# Nanobody substitutions against a bacterial MmcQ/YjbR family protein

The target, a bacterial MmcQ/YjbR family DNA-binding protein, offers a site where lysines and arginines lie among aromatic and aliphatic side chains. The chemical problem for a nanobody is to cover the nonpolar surface while accommodating the charges beside it.

Target sequence: MTPAAFRKLALSHHETEERQHMNHPDFRVAGKIFATLGYPDKTRGMVKLSPEDQHYFSKDYPDIFIPVKGAWGRRGATSVQLKAAKKEVLAKAIAAAWRNVAPRRLVQPKNST

Starting nanobody: QVQLQESGGGLVQPGGSLRLSCAASGFTFELYTIGWFRQAPGKEREFVAASDGDDVYANYADSVKGRFTISTDNAKNTVYLQMNSLNSGDTAVYYCAASDEFYLGLEEESDYDYWGQGTQVTVSS

This is the structural model for those sequences.
């Protein structure tokens, strides 16, 4: 997948805003980052997953999803190897990151109560 | 409570070097993005550099690339800014800042929640 494809998937989510179109775009919902592009270089993105989802994606797709080193990785920050990522898998990871960061009002549809 | 204290500022000749320190209390740098900003007289505060607290990743403003280097000492809970080849354009008050967002593209003042008091760097001929 390309950076442009990652960007399109990230921006498809409700109330998602992109900040900084330069070398280090970030994607935010309600002011909080759930995904980024271009760091440490153009070959990578990052998704902020829950620890549970991080474990699932990094275990099942270890060539695509690699926990960021250190405390950031322990809190769910996960590097994405864009070239290795296929659309379906990347879309699932970005959606999981968006759900992890989004306010409850966006994740829990009003149809329940 | 998160607190940041810069030190190591001073007067230096053009072409000289200086190392700034940012000591943290109330948190560990590993859980934050650490940024350096500077403000020259009559100018807005501008981004200088950012790093993770584990000294793995760094991002630099174009004006300081190749001259400035971030490093960390986790045993001392301290981040350093090594400044080499200083010129008059580097004269400013330098601020250490911290954010709980995980991204080195945090280049805006509004991205950072915690700020030090600042340390003066003066480059004079």
């Amino acid at each position: 997948m390309t950076p442009a494809a990652f960007r399109k998937l990230a921006l498809s989510h409700h109330e998602t805003e992109e900040r900084q179109h330069m070398n280090h775009p970030d994607f935010r919902v309600a002011g909080k980052i759930f995904a980024t592009l271009g760091y440490p270089d153009k070959t990578r993105g990052m998704v902020k997953l829950s620890p549970e989802d991080q474990h699932y994606f990094s275990k099942d797709y270890p060539d695509i999803f690699i926990p960021v080193k250190g405390a950031w990785g322990r809190r769910g920050a996960t590097s994405v190897q864009l070239k290795a990522a296929k659309k379906e898998v990347l879309a699932k990871a970005i959606a999981a990151a968006w759900r992890n960061v989004a306010p409850r009002r966006l994740v829990q549809p009003k149809n329940s109560t | 409570q998160v607190q940041l204290q810069e030190s190591g500022g001073g007067l230096v000749q053009p072409g000289g070097s200086l190392r700034l320190s940012c000591a943290a209390s109330g948190f560990t740098f590993e859980l934050y993005t650490i940024g350096w900003f500077r403000q020259a007289p009559g100018k807005e505060r501008e981004f200088v550099a950012a790093s993770d607290g584990d000294d793995v990743y760094a991002n630099y403003a174009d004006s300081v690339k190749g001259r400035f280097t971030i490093s960390t000492d986790n045993a001392k809970n301290t981040v350093y800014l090594q400044m080499n080849s200083l010129n008059s354009g580097d004269t400013a008050v330098y601020y250490c800042a911290a954010s709980d967002e995980f991204y080195l593209g945090l280049e805006e003042e509004s991205d950072y929640d915690y700020w030090g008091q600042g340390t003066q760097v003066t480059v004079s001929s």

Every structure here is predicted, and every effect comes from comparing computed interfaces rather than from measurement. Numbering runs sequentially along each chain, not by an antibody scheme. Substitutions are always in the binder, and each mutant is compared with its parent, the best design so far.

## Gln101

The first mutant has glutamine in place of Glu101, a CDR3 residue that lies against target Lys32 and Ile33 and forms salt bridges with target Lys32 and Lys48. With this substitution, predicted affinity falls. No reliable pose emerges. Glutamine keeps the shape but drops the charge, so this parent may depend on the ionic pairing.

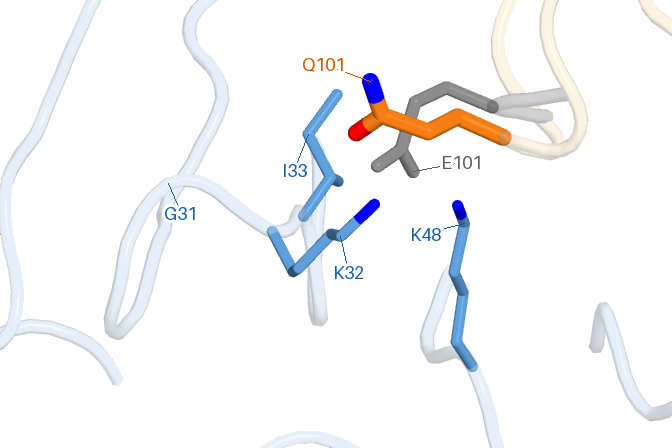
Glutamine in place of Glu101 near target Lys32, Ile33 and Lys48, with the old side chain gray, the new one orange and target residues blue. Here and below, any dashes link polar atoms that lie close in one sampled model; a bond that most other predictions lack is treated as absent in the text.

## Ile56 and Gln104

Isoleucine in place of Val56 comes with glutamine in place of Leu104. The valine, in CDR2, touches target Lys69; the leucine, in CDR3, rests against target Tyr39 and Trp72. The pair weakens predicted affinity, and the model cannot place the binder confidently. An amide may suit those rings poorly, though neither substitution is isolated.

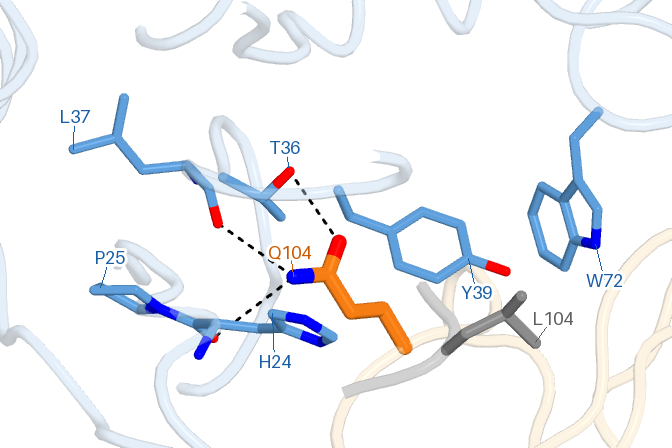
Glutamine in place of Leu104, with target Tyr39 and Trp72.

## Ala32, Leu33, Trp56 and Ser108

This mutant has alanine in place of Tyr32, leucine in place of Thr33, tryptophan in place of Val56 and serine in place of Glu108. The first two, in CDR1, graze target Trp72; Val56 meets target Lys69, and Glu108 brushes target Arg19. Relative to the parent, it is a poorer predicted binder. Its pose is uncertain, leaving the cause unresolved.

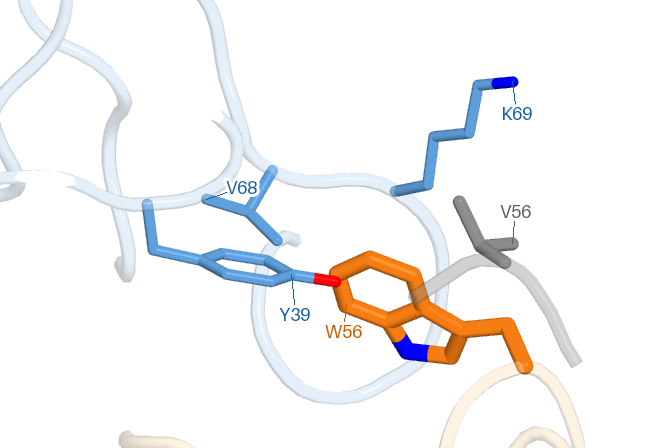
Tryptophan in place of Val56, with target Tyr39, Val68 and Lys69.

## Thr107

Threonine in place of Glu107 alters a CDR3 residue that only skims target Met22 and His24. Computationally, the mutant binds comparably to the parent, which is retained. Threonine settles against Met22, and binder Asp111 gains a hydrogen bond to target His21, apparently to little net effect.

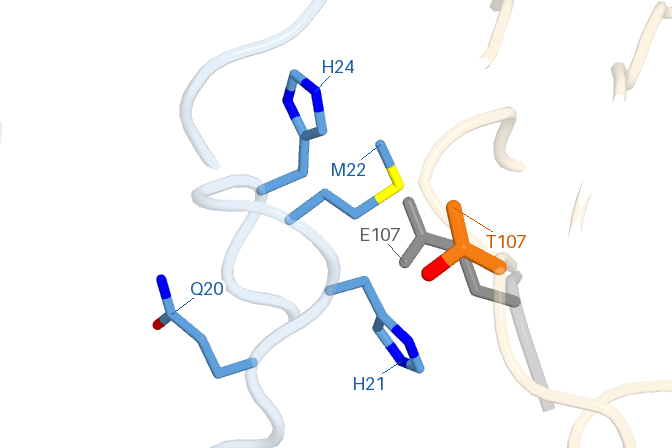
Threonine in place of Glu107, with target His21, Met22 and His24.

## Thr103

Threonine in place of Tyr103 removes a CDR3 ring that contacts target Asp26, Ile33 and Thr36, from a residue that hydrogen-bonds to the backbone of target His24 and Leu37. Through this substitution, modelled affinity drops. No dependable pose results. Threonine probably lacks the reach and surface to fill the tyrosine's place.

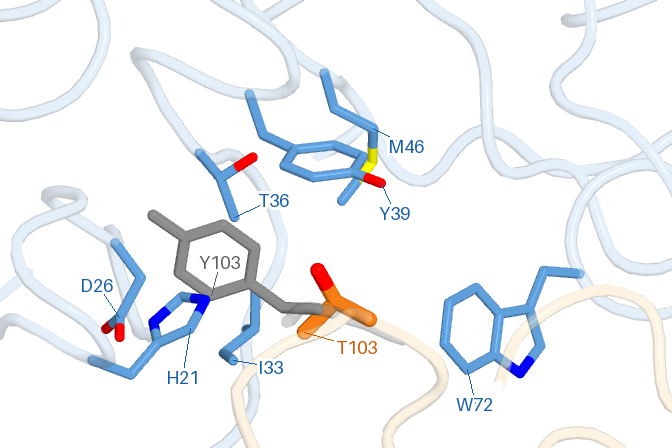
Threonine in place of Tyr103, with target Asp26, Ile33 and Thr36.

## Asn30, Leu54, Gln102 and Ala106

Here the binder has asparagine in place of Glu30, leucine in place of Asp54, glutamine in place of Phe102 and alanine in place of Leu106. On the target, Glu30 pairs with Arg74, Asp54 hydrogen-bonds to the Ala71 backbone, Phe102 nestles among Lys48, Trp72, Arg75 and Ala77, and Leu106 grazes Arg28 and Ile33. The set weakens predicted affinity. The pose becomes doubtful, and lost polar pairing or lost packing could be responsible.

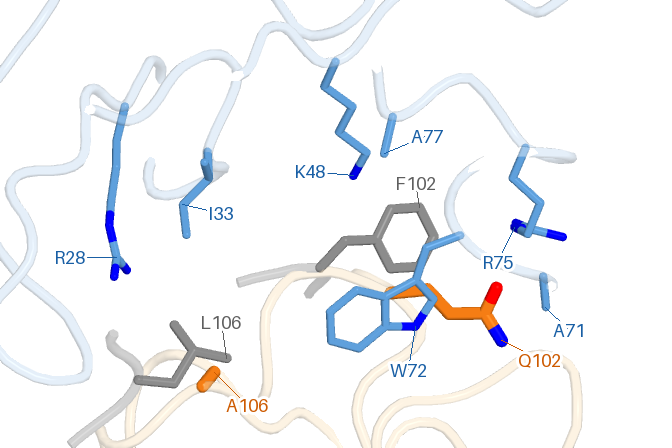
Glutamine in place of Phe102 and alanine in place of Leu106, with target Arg28, Ile33, Lys48, Trp72 and Arg75.

## Arg32 and Leu103

Arginine in place of Tyr32 changes a light contact with target Trp72, while leucine in place of Tyr103 removes the ring beside target Asp26, Ile33 and Thr36. Against the parent, this is a weaker predicted binder, without a convincing pose. Leucine cannot reproduce tyrosine's side-chain hydrogen bonding, but a new cation facing a basic site is also suspect.

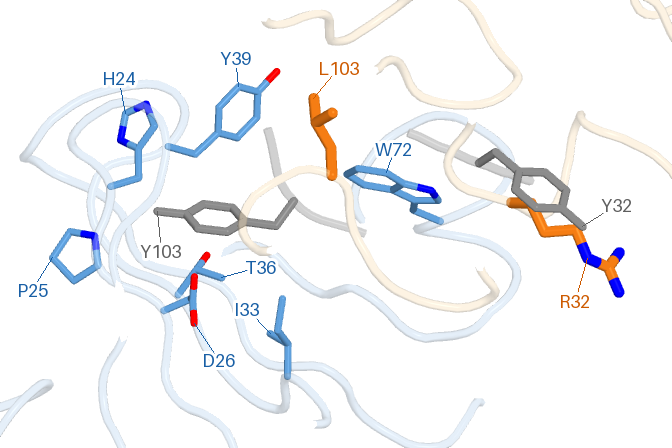
Leucine in place of Tyr103 and arginine in place of Tyr32, with target Asp26, Ile33, Thr36 and Trp72.

## Glu52, Ser56, Phe57 and Lys100

The substitutions are glutamate in place of Asp52, serine in place of Val56, phenylalanine in place of Tyr57 and lysine in place of Asp100. On the target, Asp52 meets Trp72, Val56 meets Lys69, Tyr57 covers Tyr39 and Val68, and Asp100 brushes Lys32. Computed binding compares unfavorably with the parent's, and no firm pose appears. Charge reversal near target Lys32 is one possible cause.

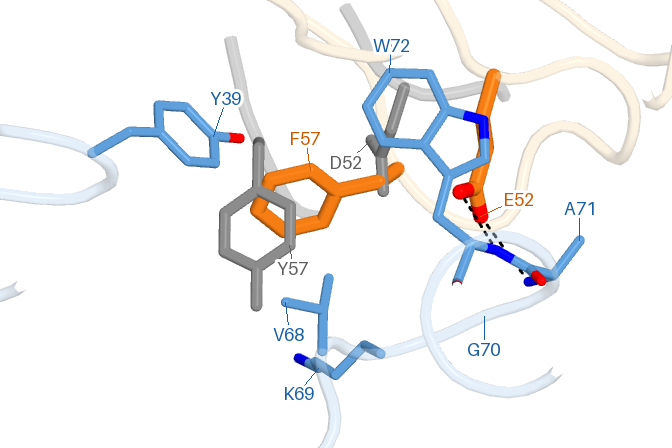
Glutamate in place of Asp52 and phenylalanine in place of Tyr57, with target Tyr39, Val68 and Trp72.

## Gly31, Gln101, Met102 and Ile104

This mutant combines glycine in place of Leu31, glutamine in place of Glu101, methionine in place of Phe102 and isoleucine in place of Leu104. On the target, Leu31 touches Ala71, Glu101 pairs with Lys32 and Lys48, Phe102 sits among Lys48, Trp72, Arg75 and Ala77, and Leu104 meets Tyr39 and Trp72. With these substitutions, predicted affinity rises, and the mutant becomes the parent.

Gly31 makes a backbone hydrogen bond to target Arg75. Gln101 lies against target Lys32 and hydrogen-bonds to the target's Ile33 backbone. Met102 keeps the old contacts except Ala77, and Ile104 keeps the leucine's partners. Binder Tyr57 shifts from target Val68 to Trp72, while binder Ala58 loses its backbone bond to target Tyr39 and binder Tyr103 leaves target Asp26.

Gln101 fares worse alone, so context matters. A new salt bridge from binder Asp113 to target Lys32 may compensate for the missing charge, but no single substitution can take the credit.

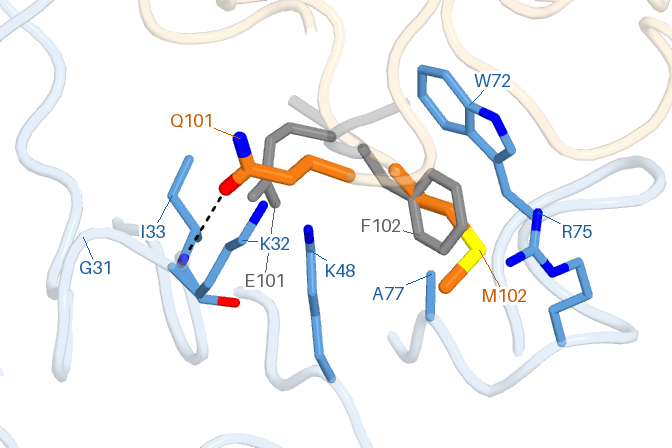
Methionine in place of Phe102 and glutamine in place of Glu101, with target Lys32, Ile33, Lys48, Trp72 and Arg75.

## Arg33 and Trp57

Arginine in place of Thr33 accompanies tryptophan in place of Tyr57. Both old residues now contact target Trp72, and Tyr57 also lies along target Lys69, hydrogen-bonding to its backbone. The pair greatly weakens predicted affinity and leaves no trustworthy pose. Either larger side chain might crowd Trp72.

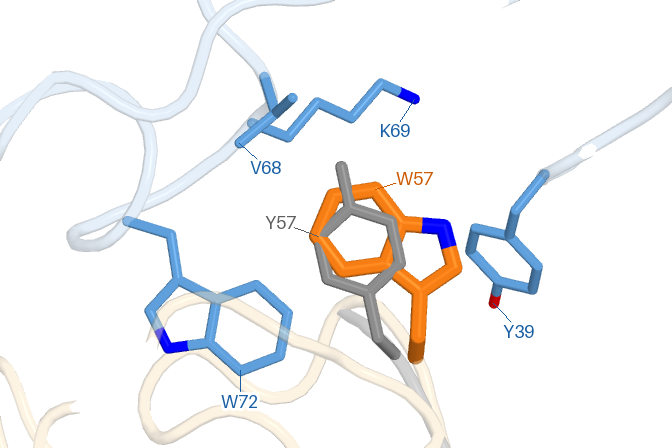
Tryptophan in place of Tyr57, laid onto the parent's pose, with target Tyr39, Lys69 and Trp72.

## Phe105

Phenylalanine in place of Gly105 adds a side chain where CDR3 scarcely reaches target His21. Relative to the parent, the mutant is a better predicted binder, and it is carried forward. The ring lies against target His24 and Tyr39, and binder Glu107 gains a hydrogen bond to His21. Phenylalanine likely covers aromatic surface that glycine leaves unused.

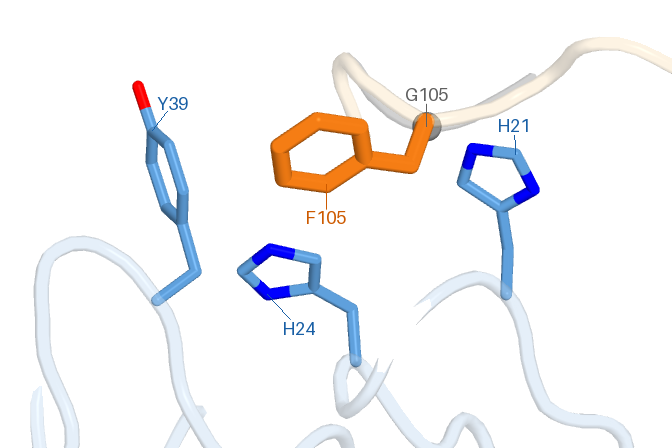
Phenylalanine in place of Gly105, with target His21, His24 and Tyr39.

## Arg100 and His106

Arginine in place of Asp100 comes with histidine in place of Leu106. The aspartate now forms a salt bridge with target Lys32; the leucine skims target Arg28 and Ile33. Computationally, the mutant binds far less favorably than the parent. His106 remains peripheral, while Arg100 sits near target Arg75. Binder Gly31, Gln101 and Glu107 also lose contacts. Trading attraction for repulsion is the likelier cause.

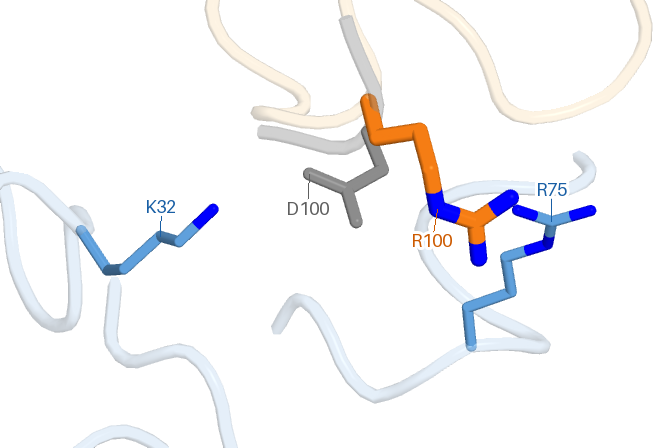
Arginine in place of Asp100, with target Lys32 and Arg75.

## Pro32, Met52, Ser54 and Tyr106

The binder receives proline in place of Tyr32, methionine in place of Asp52, serine in place of Asp54 and tyrosine in place of Leu106. On the target, the Tyr32 backbone hydrogen-bonds to Trp72, Asp52 touches that tryptophan, Asp54 bonds to the Ala71 backbone, and Leu106 grazes Arg28 and Ile33. Predicted affinity falls sharply, with no credible pose. Proline may distort CDR1, and the lost acids may also matter.

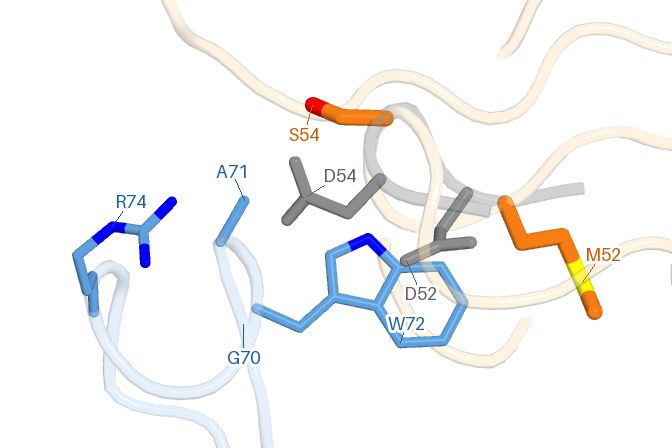
Serine in place of Asp54 and methionine in place of Asp52, with target Ala71, Trp72 and Arg74.

## Asp30 and Ile56

Aspartate in place of Glu30 is paired with isoleucine in place of Val56. The glutamate touches target Ala71 and forms a salt bridge with target Arg74; the valine meets target Lys69. The pair improves predicted affinity, giving a new parent. Asp30 takes over the backbone hydrogen bond to target Arg75 from binder Gly31, and Ile56 stays against Lys69. These contacts do not readily explain the gain, which comes despite losing the salt bridge.

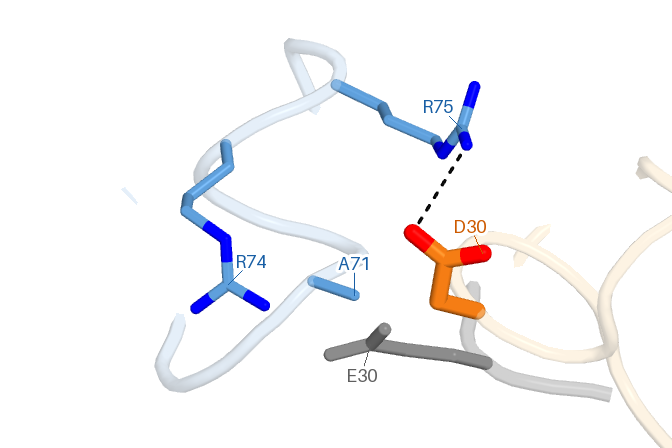
Aspartate in place of Glu30, with target Ala71, Arg74 and Arg75.

## Lys32 and Tyr106

This mutant has lysine in place of Tyr32, whose backbone bonds to target Trp72, and tyrosine in place of Leu106, which brushes target Arg28 and Ile33. Relative to the parent, it is a much poorer predicted binder. Tyr106 reaches target His21 and Ile33. The new lysine keeps the backbone bond but approaches target Arg75, and binder Asp100 and Asp113 lose their salt bridges to target Lys32. Repulsion is plausible, though the tyrosine may contribute.

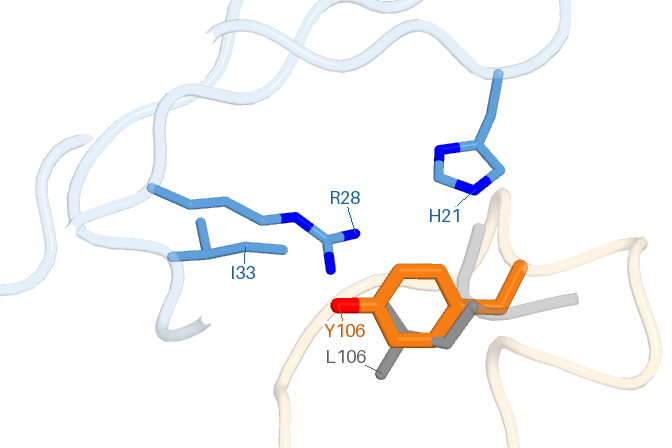
Tyrosine in place of Leu106, with target His21, Arg28 and Ile33.

## Gln52

Glutamine in place of Asp52 lengthens and neutralizes a CDR2 residue touching target Trp72. Computed binding is far less favorable than the parent's. Gln52 still meets Trp72, and binder Tyr103 regains target Asp26, but binder Asp54, Ile56 and Tyr57 lose contacts with target Ala71, Lys69 and Trp72, respectively. The short aspartate seems to keep CDR2 seated, consistent with the earlier mutants carrying longer glutamate or methionine here.

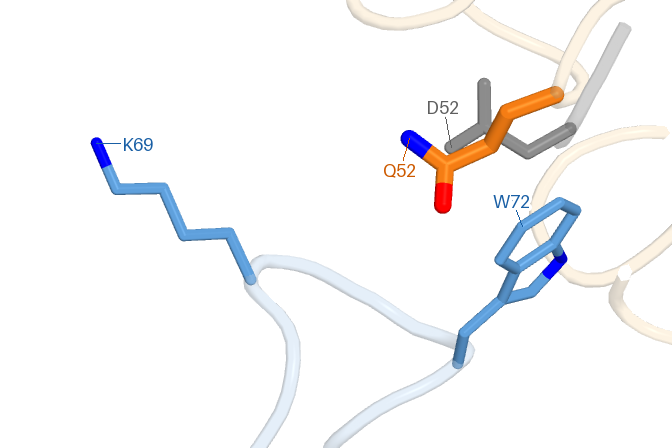
Glutamine in place of Asp52, with target Lys69 and Trp72.

## Arg102

Arginine in place of Met102 alters the side chain lodged among target Lys48, Trp72 and Arg75. Through this substitution, modelled affinity drops steeply. Arg102 still contacts Trp72 and Arg75, but brings its charge close to Lys48 and Arg75. Repulsion probably outweighs a new salt bridge between binder Asp30 and target Arg74.

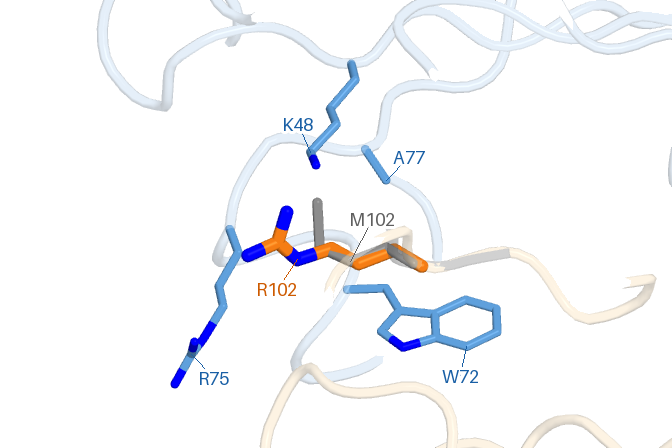
Arginine in place of Met102, with target Lys48, Trp72 and Arg75.

## Val101, Met107, Gln110 and Trp113

The substitutions are valine in place of Gln101, methionine in place of Glu107, glutamine in place of Ser110 and tryptophan in place of Asp113. On the target, Gln101 contacts Lys32 and hydrogen-bonds with Ile33 and Lys48, Glu107 skims His21 and Met22, Ser110 grazes Arg19, and Asp113 pairs with Lys32. The set greatly weakens predicted affinity.

Val101 retains only packing against target Ile33, Trp113 finds no stable partner, and Gln110 stays marginal. Met107 settles against target His21 and Met22, and other contacts form elsewhere, but these apparently cannot replace the polar interactions around target Lys32.

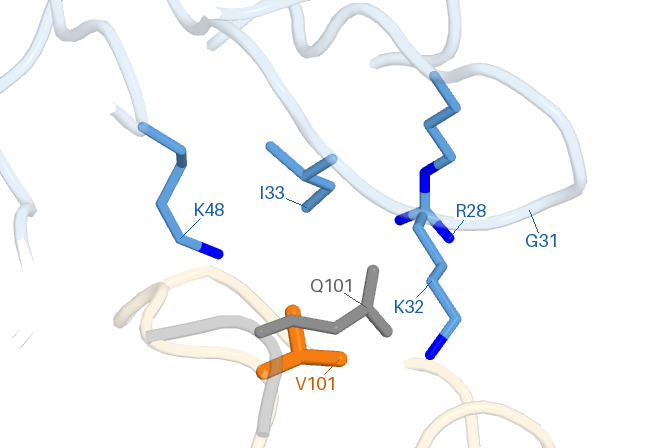
Valine in place of Gln101, with target Lys32, Ile33 and Lys48.

## Thr107 in the current parent

Threonine in place of Glu107 returns, with the glutamate now lightly touching target His21 and Met22. The mutant and parent are equivalent predicted binders, so the parent stays. Thr107 hydrogen-bonds to His21 and contacts Met22, as binder Asn59 now does, while binder Glu108 pairs with target Arg19. Again, added contacts at this edge seem to count for little.

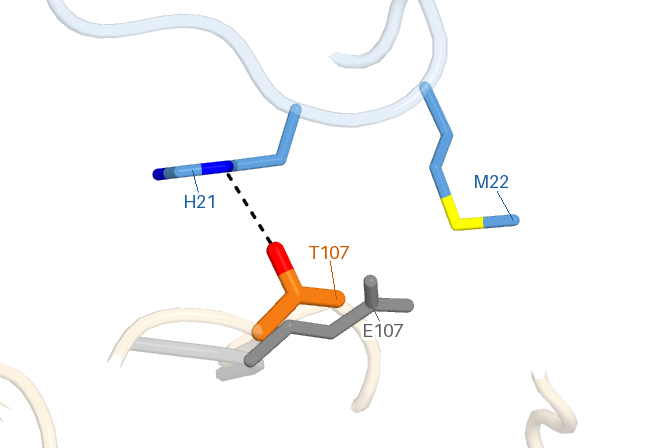
Threonine in place of Glu107, with target His21 and Met22.

## The resulting design

The best design overall carries Asp30, Gly31, Ile56, Gln101, Met102, Ile104 and Phe105. It is predicted to bind far better than the starting nanobody, with moderate confidence in the modelled interface.

Final sequence: QVQLQESGGGLVQPGGSLRLSCAASGFTFDGYTIGWFRQAPGKEREFVAASDGDDIYANYADSVKGRFTISTDNAKNTVYLQMNSLNSGDTAVYYCAASDQMYIFLEEESDYDYWGQGTQVTVSS

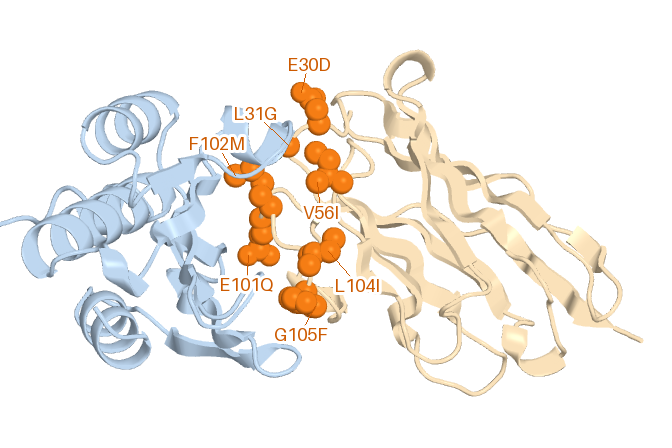
The whole final complex, with the target pale blue, the binder pale orange and side chains that differ from the start as orange spheres.

## What this target wants from a binder

The predictions favor a nonpolar and aromatic center in CDR3: methionine at 102 against target Trp72, tyrosine at 103 over target Ile33 and Thr36, isoleucine at 104 between target Tyr39 and Trp72, and phenylalanine at 105 against target His24 and Tyr39. Only Tyr103 and Phe105 have single-substitution evidence alongside the rejection of arginine at 102.

Around that center, they favor binder Asp100 and Asp113 facing target Lys32, Asp111 facing target Arg19 and Arg28, and a hydrogen-bonding residue at 101, where glutamine appears to need its accompanying substitutions. CDR2 is best served by a short aspartate at 52, with Asp54, Ile56 and Tyr57 along the target stretch from Lys69 to Trp72. CDR1 contributes backbone hydrogen bonds from positions 30 and 32.

The predictions disfavor cations near target Lys48 and Arg75, most clearly at binder position 102 and probably at 32 and 100. They also argue against lengthening Asp52 or shrinking Tyr103, while position 107 accepts glutamate or threonine about equally.